# Nanobody contacts with a DUF937 protein

The target was a DUF937 domain-containing protein from Actinomadura, possibly just one domain of it.

Target sequence: MAEIKTTELGQMLVELARAGLADQVGSWISDDTDNSPVTGEQLRSALPEEVLREAAEEAGMTVEELADQLARELPTIADALTPGGELPGGD

Starting nanobody, numbered sequentially like the target: QVQLQESGGGLVQAGGSLRLSCAASGTLLSDYNVGWYRQAPGKQREWVAGIAPLGTLVYADFVKGRFTISRDNAKNTVFLQMNSLKPEDTAVYYCNRGDGKSRRSPGPWGKGTQVTVSS

Co-folded model of the target and the binder:
């Protein structure tokens, strides 16, 4: 299935924030706010297409399937990896 | 009450393998992010690997393919298969369940399971 290294997760969150999803990413990291959702389409638009395509091939999924799975799981994954409200790898 | 119990640690030689288990009661692990963490003496606890409800896997960069996290929903148990163990992997290993919502830290830590890798 989809596999991510912690540094790749941090880079992905930065890319999402730069692409106009900063409020959503901030909600995932903050201990004080509920997670704001994103869609698979928003992820596909915000992340480099080549990166998603390669990850989807490695996971045995289509790009659409991978993006939909990440849209549902990134908020809680980011929350679990940032108990102090900081991005992974950045402490 | 939610209870997580780590087991499977031990003493192994470098290059060896161990399989850790995180068995749960009072919660369905398949509904949550579940992570393995480790802490060596004098160091801070650090993320090792995690598995999310839909199967997304997250590994620390130092794992480099040596460890594999998995989940058996029928047994309500998460595993960490550790191969090619090195002395620097010596630590107490803990599992923990995330809440998946804002305003939380991971729940209370269990006793963990000791992994000791001799050179």
């Amino acid at each position: 299935m989809a596999e991510i290294k912690t540094t790749e997760l941090g880079q992905m969150l930065v890319e999402l924030a730069r692409a106009g999803l900063a409020d959503q990413v901030g909600s995932w990291i903050s201990d004080d706010t509920d997670n704001s959702p994103v869609t698979g389409e928003q992820l596909r638009s915000a992340l480099p297409e080549e990166v998603l395509r390669e990850a989807a091939e490695e996971a045995g999924m289509t790009v659409e399937e991978l993006a939909d799975q990440l849209a549902r799981e990134l908020p809680t994954i980011a929350d679990a990896l940032t108990p102090g409200g900081e991005l992974p790898g950045g402490d | 009450q939610v209870q997580l119990q780590e087991s499977g640690g031990g003493l192994v030689q470098a290059g060896g393998s161990l399989r850790l288990s995180c068995a749960a009661s009072g919660t369905l692990l398949s509904d949550y992010n579940v992570g393995w963490y480790r802490q060596a003496p004098g160091k801070q606890r650090e993320w090792v690997a995690g598995i999310a409800p839909l199967g997304t896997l997250v590994y620390a960069d130092f794992v480099k393919g040596r460890f594999t996290i998995s989940r058996d929903n029928a047994k309500n148990t998460v595993f960490l298969q550790m191969n090619s163990l090195k002395p620097e992997d010596t630590a107490v290993y803990y599992c923990n369940r995330g809440d998946g919502k804002s305003r939380r830290s991971p729940g209370p830590w269990g006793k963990g399971t000791q992994v000791t890798v001799s050179s």

All structures and binding effects here were predicted from modelled interfaces, not measured.

## CDR2 and the target helix

Trial 1 made N33D+L54Y+T56Y. In the binder's CDR1, Asn33 hydrogen-bonded to target Thr76 and touched Ile77. In CDR2, Leu54 lay against target Gln69, Arg72 and Glu73, while Thr56 touched Ile4 and Ile77 and hydrogen-bonded to Gln69 and Glu73. The variant was predicted to be a much weaker binder than the starting design, which remained the current lead. No reliable pose emerged. Two aromatic rings may have crowded the helix, or the aspartate may have been repelled by this acidic target.

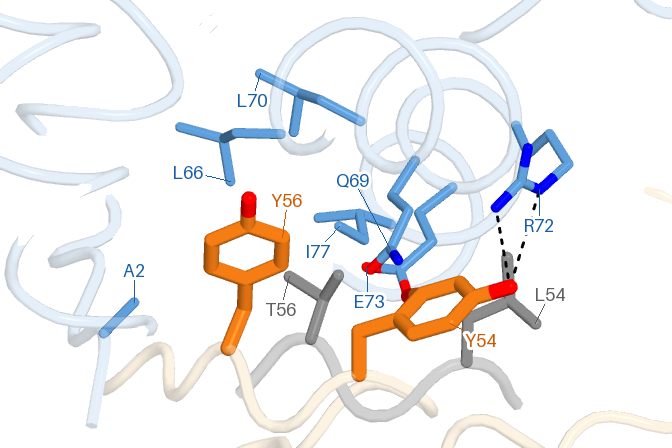
T56Y and L54Y near target Gln69, Arg72, Glu73 and Ile77, with old side chains gray, new ones orange and target residues blue. The close-ups each come from a single predicted structure, whose polar contacts are dashed; the text counts only contacts that most of the models share.

Trial 2 made L54K+L57Y+G100N. Besides Leu54, it changed binder Leu57, which touched target Glu3 and paired its backbone with Ala2 and Ile4, and CDR3 Gly100, which grazed target Asn35 and Asp79. The replacements severely compromised predicted affinity. The complex could not be modelled confidently, though repulsion between the new lysine and target Arg72 was one possible cause.

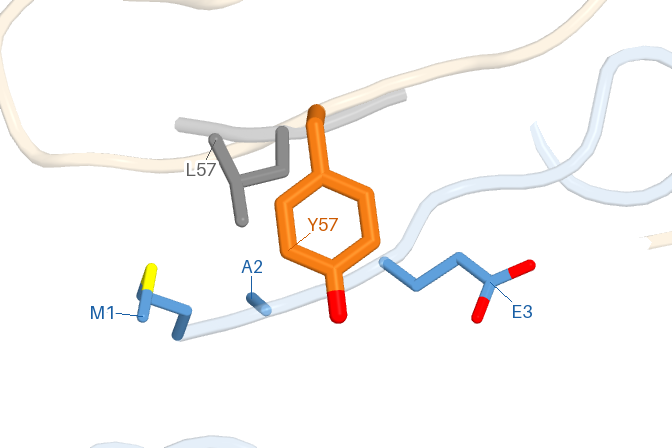
L57Y beside target Met1, Ala2 and Glu3.

Trial 3 made G55T+T56N. Binder Gly55 lightly brushed target Met1, Ala2, Gln69 and Glu73, next to the hydrogen-bonding Thr56. With these in place, the binder was predicted to fall far short of the current lead. Its placement was uncertain. Glycine may have permitted a tight turn, and asparagine lacks the methyl group that threonine can offer to target isoleucines.

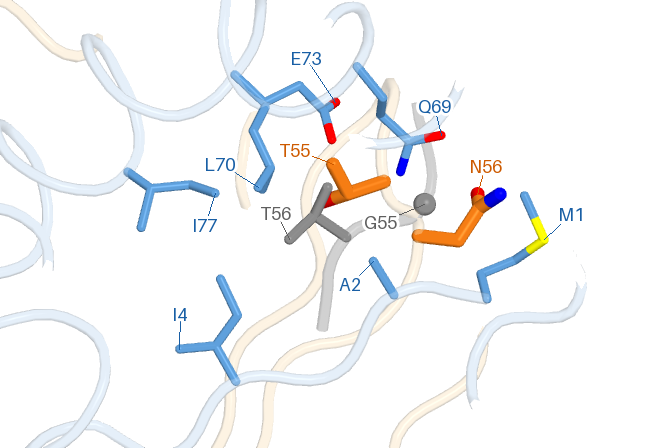
T56N and G55T, laid onto the earlier design's pose, near target Ile4, Gln69, Glu73 and Ile77.

Trial 4 made L54Y+T56H+K101N, changing the same helix-facing leucine and threonine along with CDR3 Lys101, which only skimmed target Asp79. Afterwards, predicted affinity was far lower. Again there was no dependable pose, and again rings at binder positions 54 and 56 may have been too bulky.

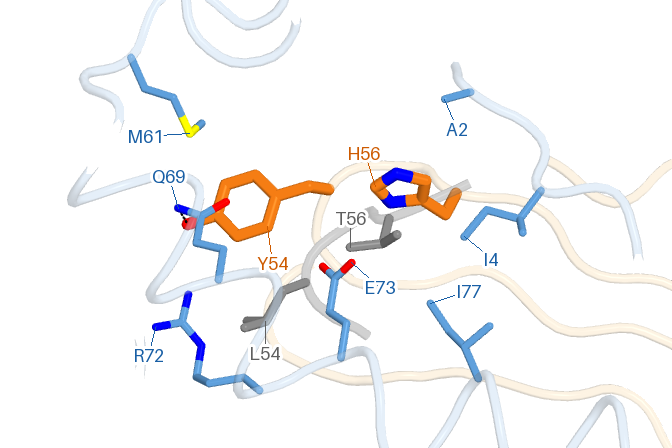
T56H and L54Y near target Ile4, Gln69, Arg72 and Glu73.

## CDR3 and the neighbouring loops

Trial 5 made P53S+K101N+S102N. Binder Pro53 grazed target Glu73, Lys101 grazed Asp79, and Ser102 touched Thr33 and hydrogen-bonded to its backbone. The variant was predicted to be about as effective a binder as the current lead, and was not kept. Ser53 still grazed target Glu73, Asn101 held no lasting contact, and Asn102 rested on target Asn35. These positions apparently contributed little at this stage, which pointed to CDR2 as the problem in trial 4.

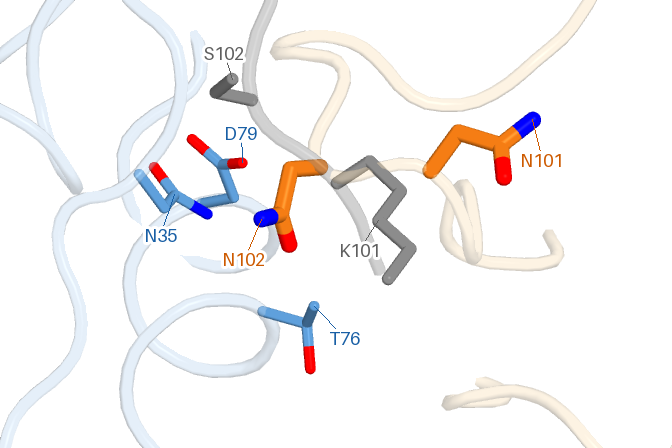
S102N and K101N near target Asn35, Thr76 and Asp79, with the old binder laid onto the new pose.

Trial 6 made L54F+G55V+P106A. It changed the binder's leucine on the target helix, the adjacent glycine, and CDR3 Pro106, which had no regular contact. The replacements sharply reduced predicted affinity. No convincing complex formed in the model. As with threonine earlier, a branched residue at 55 may have strained the turn, and the ring at 54 was also suspect.

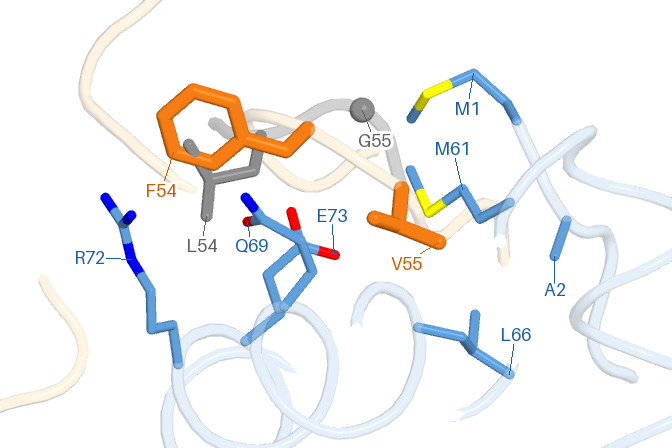
G55V and L54F near target Met1, Ala2, Gln69, Arg72 and Glu73.

Trial 7 made G98A+G107S, replacing two CDR3 glycines that made no consistent contact with the target. With these in place, the binder was predicted to outperform the current lead, and took its place. Ala98 just reached target Ala80, while Ser107 stayed out of contact. The contacts hardly explained the gain; losing two glycines may have stiffened the loop.

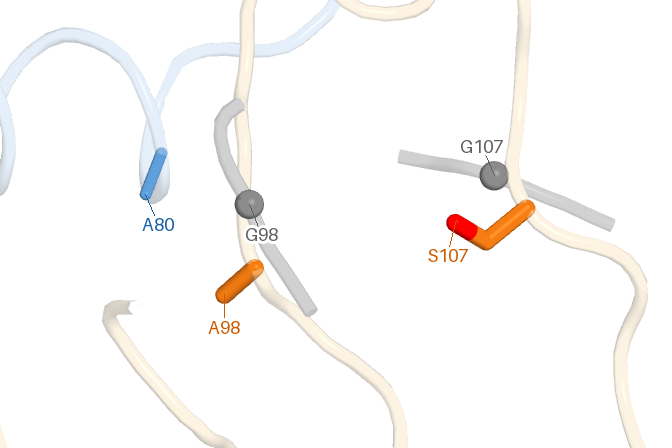
G98A and G107S, with target Ala80.

Trial 8 made N33L+D99A+S105Y. Binder Asn33 hydrogen-bonded to the side chain and backbone of target Thr76, whereas CDR3 Asp99 and Ser105 had no stable contacts. After these replacements, predicted affinity was higher, and all were carried forward. Leu33 packed against target Thr76 and Ile77, Ala99 brushed Asp79 and Ala80, and Tyr105 made no lasting contact. Nonpolar packing may have outweighed the lost hydrogen bonds, and removing a negative charge near target Asp79 may also have helped.

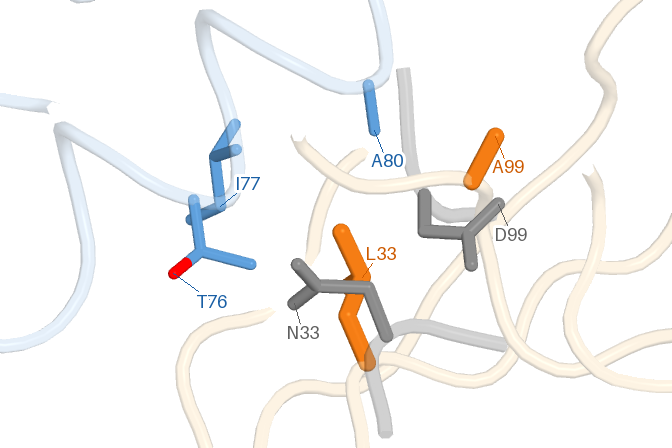
N33L and D99A near target Thr76, Ile77 and Ala80.

## The target's N-terminal strand and acidic loop

Trial 9 made L54I+L57A+Y59Q. Binder Leu54 now made backbone hydrogen bonds to both target Gln69 and Glu73. Leu57 touched target Met1 and Glu3, Tyr59 touched Glu3, and both paired their backbones with the target's N-terminal segment. The variant was predicted to be a weaker binder than the current lead. The pairing survived and Gln59 hydrogen-bonded to target Glu3, but Ile54 lost the bond to Gln69. Isoleucine's branching may have fitted less well, or alanine may have covered less of the strand.

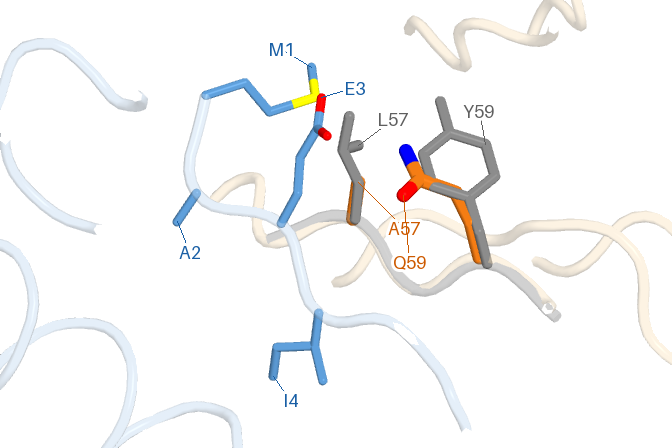
L57A and Y59Q along target Met1, Ala2, Glu3 and Ile4.

Trial 10 made Y59L+G100L+S102L. Binder Tyr59 lay against target Glu3, Gly100 skimmed Asp79, and Ser102 by now had no persistent contact. The replacements boosted predicted affinity, and the variant became the current lead. Leu59 lost the Glu3 contact but kept its backbone bonds to target Ile4 and Thr6. Leu100 settled on target Thr76, Asp79 and Ala80, and Leu102 on Asp32, Thr33 and Asp34. Between them, binder Lys101 rearranged to touch target Ile29 and hydrogen-bond to the Asp79 backbone. The broader CDR3 surface probably accounted for the gain, although no replacement was tested alone.

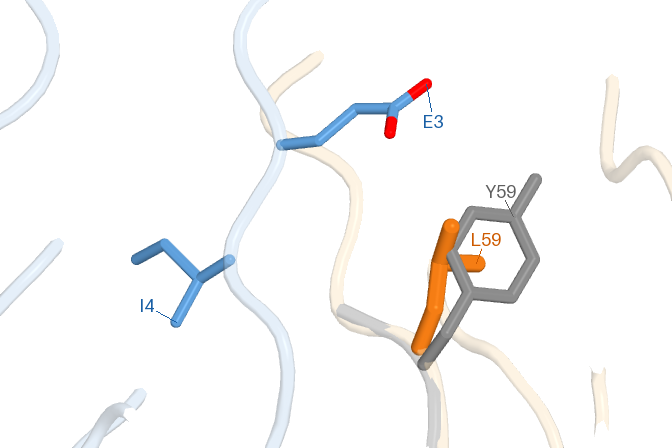
Y59L beside target Glu3 and Ile4.

## The helix face from Gln69 to Leu81

Trial 11 made L33W+V58P. Binder Leu33 covered target Thr76 and Ile77, and Val58 covered Ile77 and Leu81. With these replacements, the binder was predicted to underperform the current lead by a wide margin. No trustworthy pose was found. Tryptophan may have been too large, and proline may have distorted the binder strand that paired with the target.

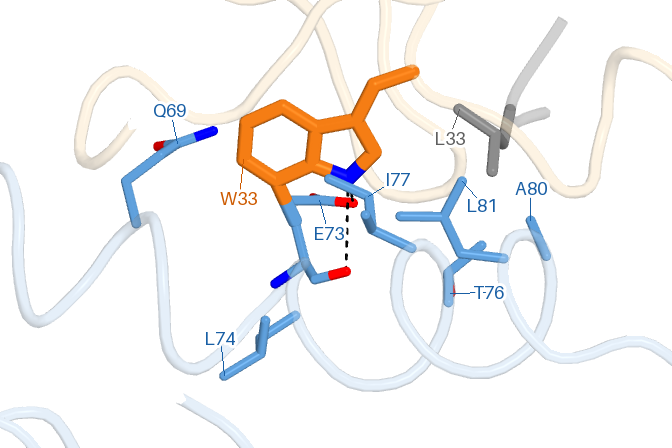
L33W near target Glu73, Thr76, Ile77 and Ala80.

Trial 12 made L33N+L54A+L102S, replacing the binder leucines on target Thr76 and Ile77, on Gln69, Arg72 and Glu73, and on the Asp32–Asp34 loop. Afterwards, predicted affinity was much lower. Asn33 regained its bonds to target Thr76 and Ser102 bonded to Asp31, but Ala54 no longer reached Arg72. Binder Lys101 also lost its hold on target Ile29 and the backbones of Asp79 and Thr82. The new hydrogen bonds apparently could not make up for the lost packing.

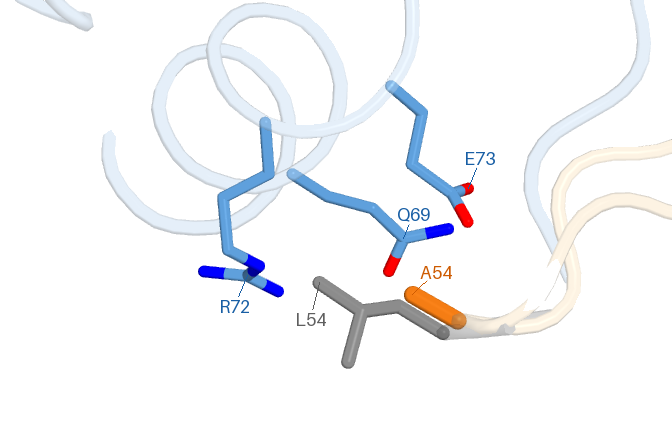
L54A beside target Gln69, Arg72 and Glu73.

Trial 13 made L33V+A52Y. Binder Leu33 rested on target Thr76 and Ile77, and CDR2 Ala52 on Glu73. The variant was predicted to be a far weaker binder than the current lead. Val33 only grazed target Thr76, Tyr52 took over Thr76 and Ile77, and binder Lys101 lost the same contacts as in trial 12. Valine was probably too short, and the ring may have shifted the binder.

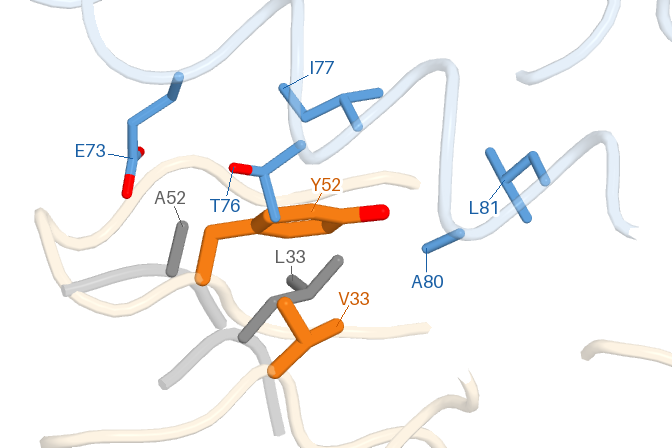
A52Y and L33V near target Glu73, Thr76 and Ile77.

Trial 14 made L54A+L100I. Binder Leu54 spanned target Gln69, Arg72 and Glu73, and Leu100 spanned Thr76, Asp79 and Ala80. The pair compromised predicted affinity. Ala54 again missed target Arg72, Ile100 packed only on Asp79, and binder Lys101 lost hydrogen bonds to Asp79 and Thr82. Both replacements seemed to cover less of the helix.

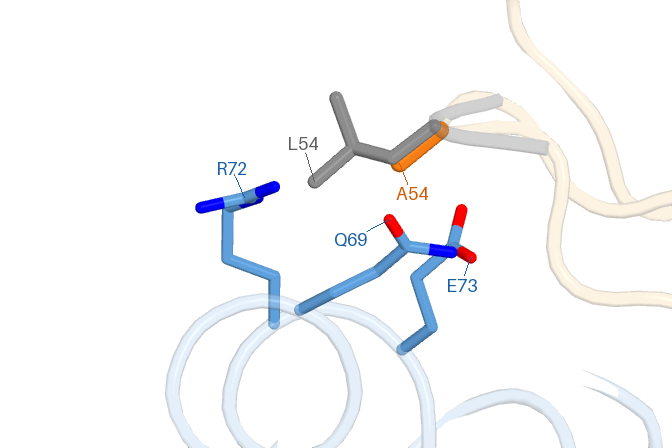
L54A facing target Gln69, Arg72 and Glu73.

Trial 15 made V58T+L100I, changing the binder's valine on target Ile77 and Leu81 and its leucine on Thr76, Asp79 and Ala80. With these in place, the binder was predicted to underperform the current lead. Thr58 kept valine's contacts but brought a hydroxyl to a nonpolar patch. Ile100 again missed target Thr76, and binder Lys101 again lost backbone partners, suggesting that leucine's shape mattered at position 100.

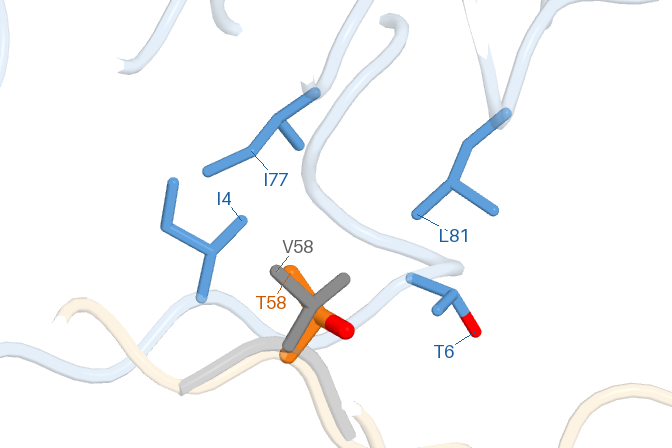
V58T among target Ile4, Thr6, Ile77 and Leu81.

Trial 16 made A52N+L57N+L100R. Binder Ala52 touched target Glu73, Leu57 lay along the N-terminal strand, and Leu100 sat on Thr76, Asp79 and Ala80. After these replacements, predicted affinity was far lower. The pose was unreliable, leaving the cause open. Each had put a polar group at a nonpolar contact, and any attraction between the arginine and target Asp79 apparently did not compensate.

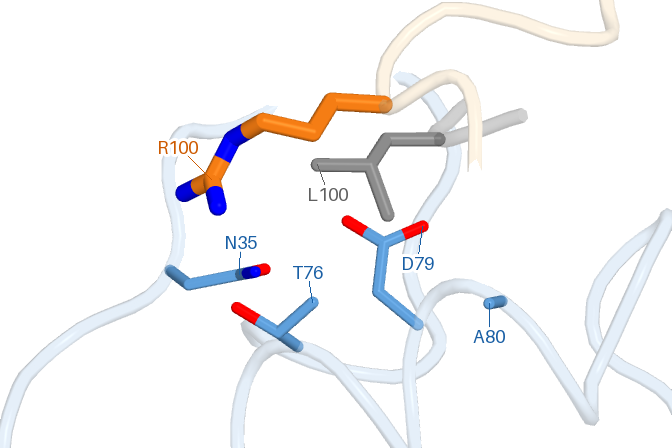
L100R, laid onto the earlier design's pose, near target Asn35, Thr76, Asp79 and Ala80.

## What the target wants from a binder

The best design came from trial 10 and carried N33L+Y59L+G98A+D99A+G100L+S102L+S105Y+G107S. It was predicted to bind far better than the starting nanobody, with a confidently modelled interface.

Final sequence: QVQLQESGGGLVQAGGSLRLSCAASGTLLSDYLVGWYRQAPGKQREWVAGIAPLGTLVLADFVKGRFTISRDNAKNTVFLQMNSLKPEDTAVYYCNRAALKLRRYPSPWGKGTQVTVSS

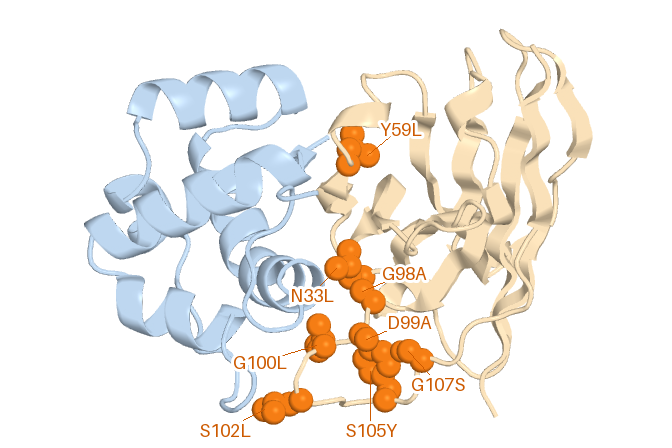
The whole final complex, with the target pale blue, the binder pale orange and side chains that differ from the start as orange spheres.

The predictions favored medium-sized nonpolar side chains along the target helix: binder Leu54 over Gln69, Arg72 and Glu73, Leu33 over Thr76 and Ile77, Val58 over Ile77 and Leu81, and Leu100 over Thr76, Asp79 and Ala80. Framework Trp47 also covered target Leu81. Between its leucines and the helix, the binder did best with small residues in CDR2: Ala52, Gly55 and Thr56, the last hydrogen-bonding to target Gln69 and Glu73.

Binder positions 57 and 59 held the target's N-terminal segment through backbone pairing, with leucine at both in the best design. In CDR3, binder Leu102 covered the target's Asp32–Asp34 loop, while Lys101 and Arg104 formed modelled salt bridges with target Asp79 and Asp34.

The predictions disfavored rings at binder positions 33, 52, 54 and 56, branched residues at 55, proline or threonine at 58, and shorter, differently branched or polar substitutes for the helix-facing leucines. Because replacements always came in groups, these preferences remained inferences from combinations.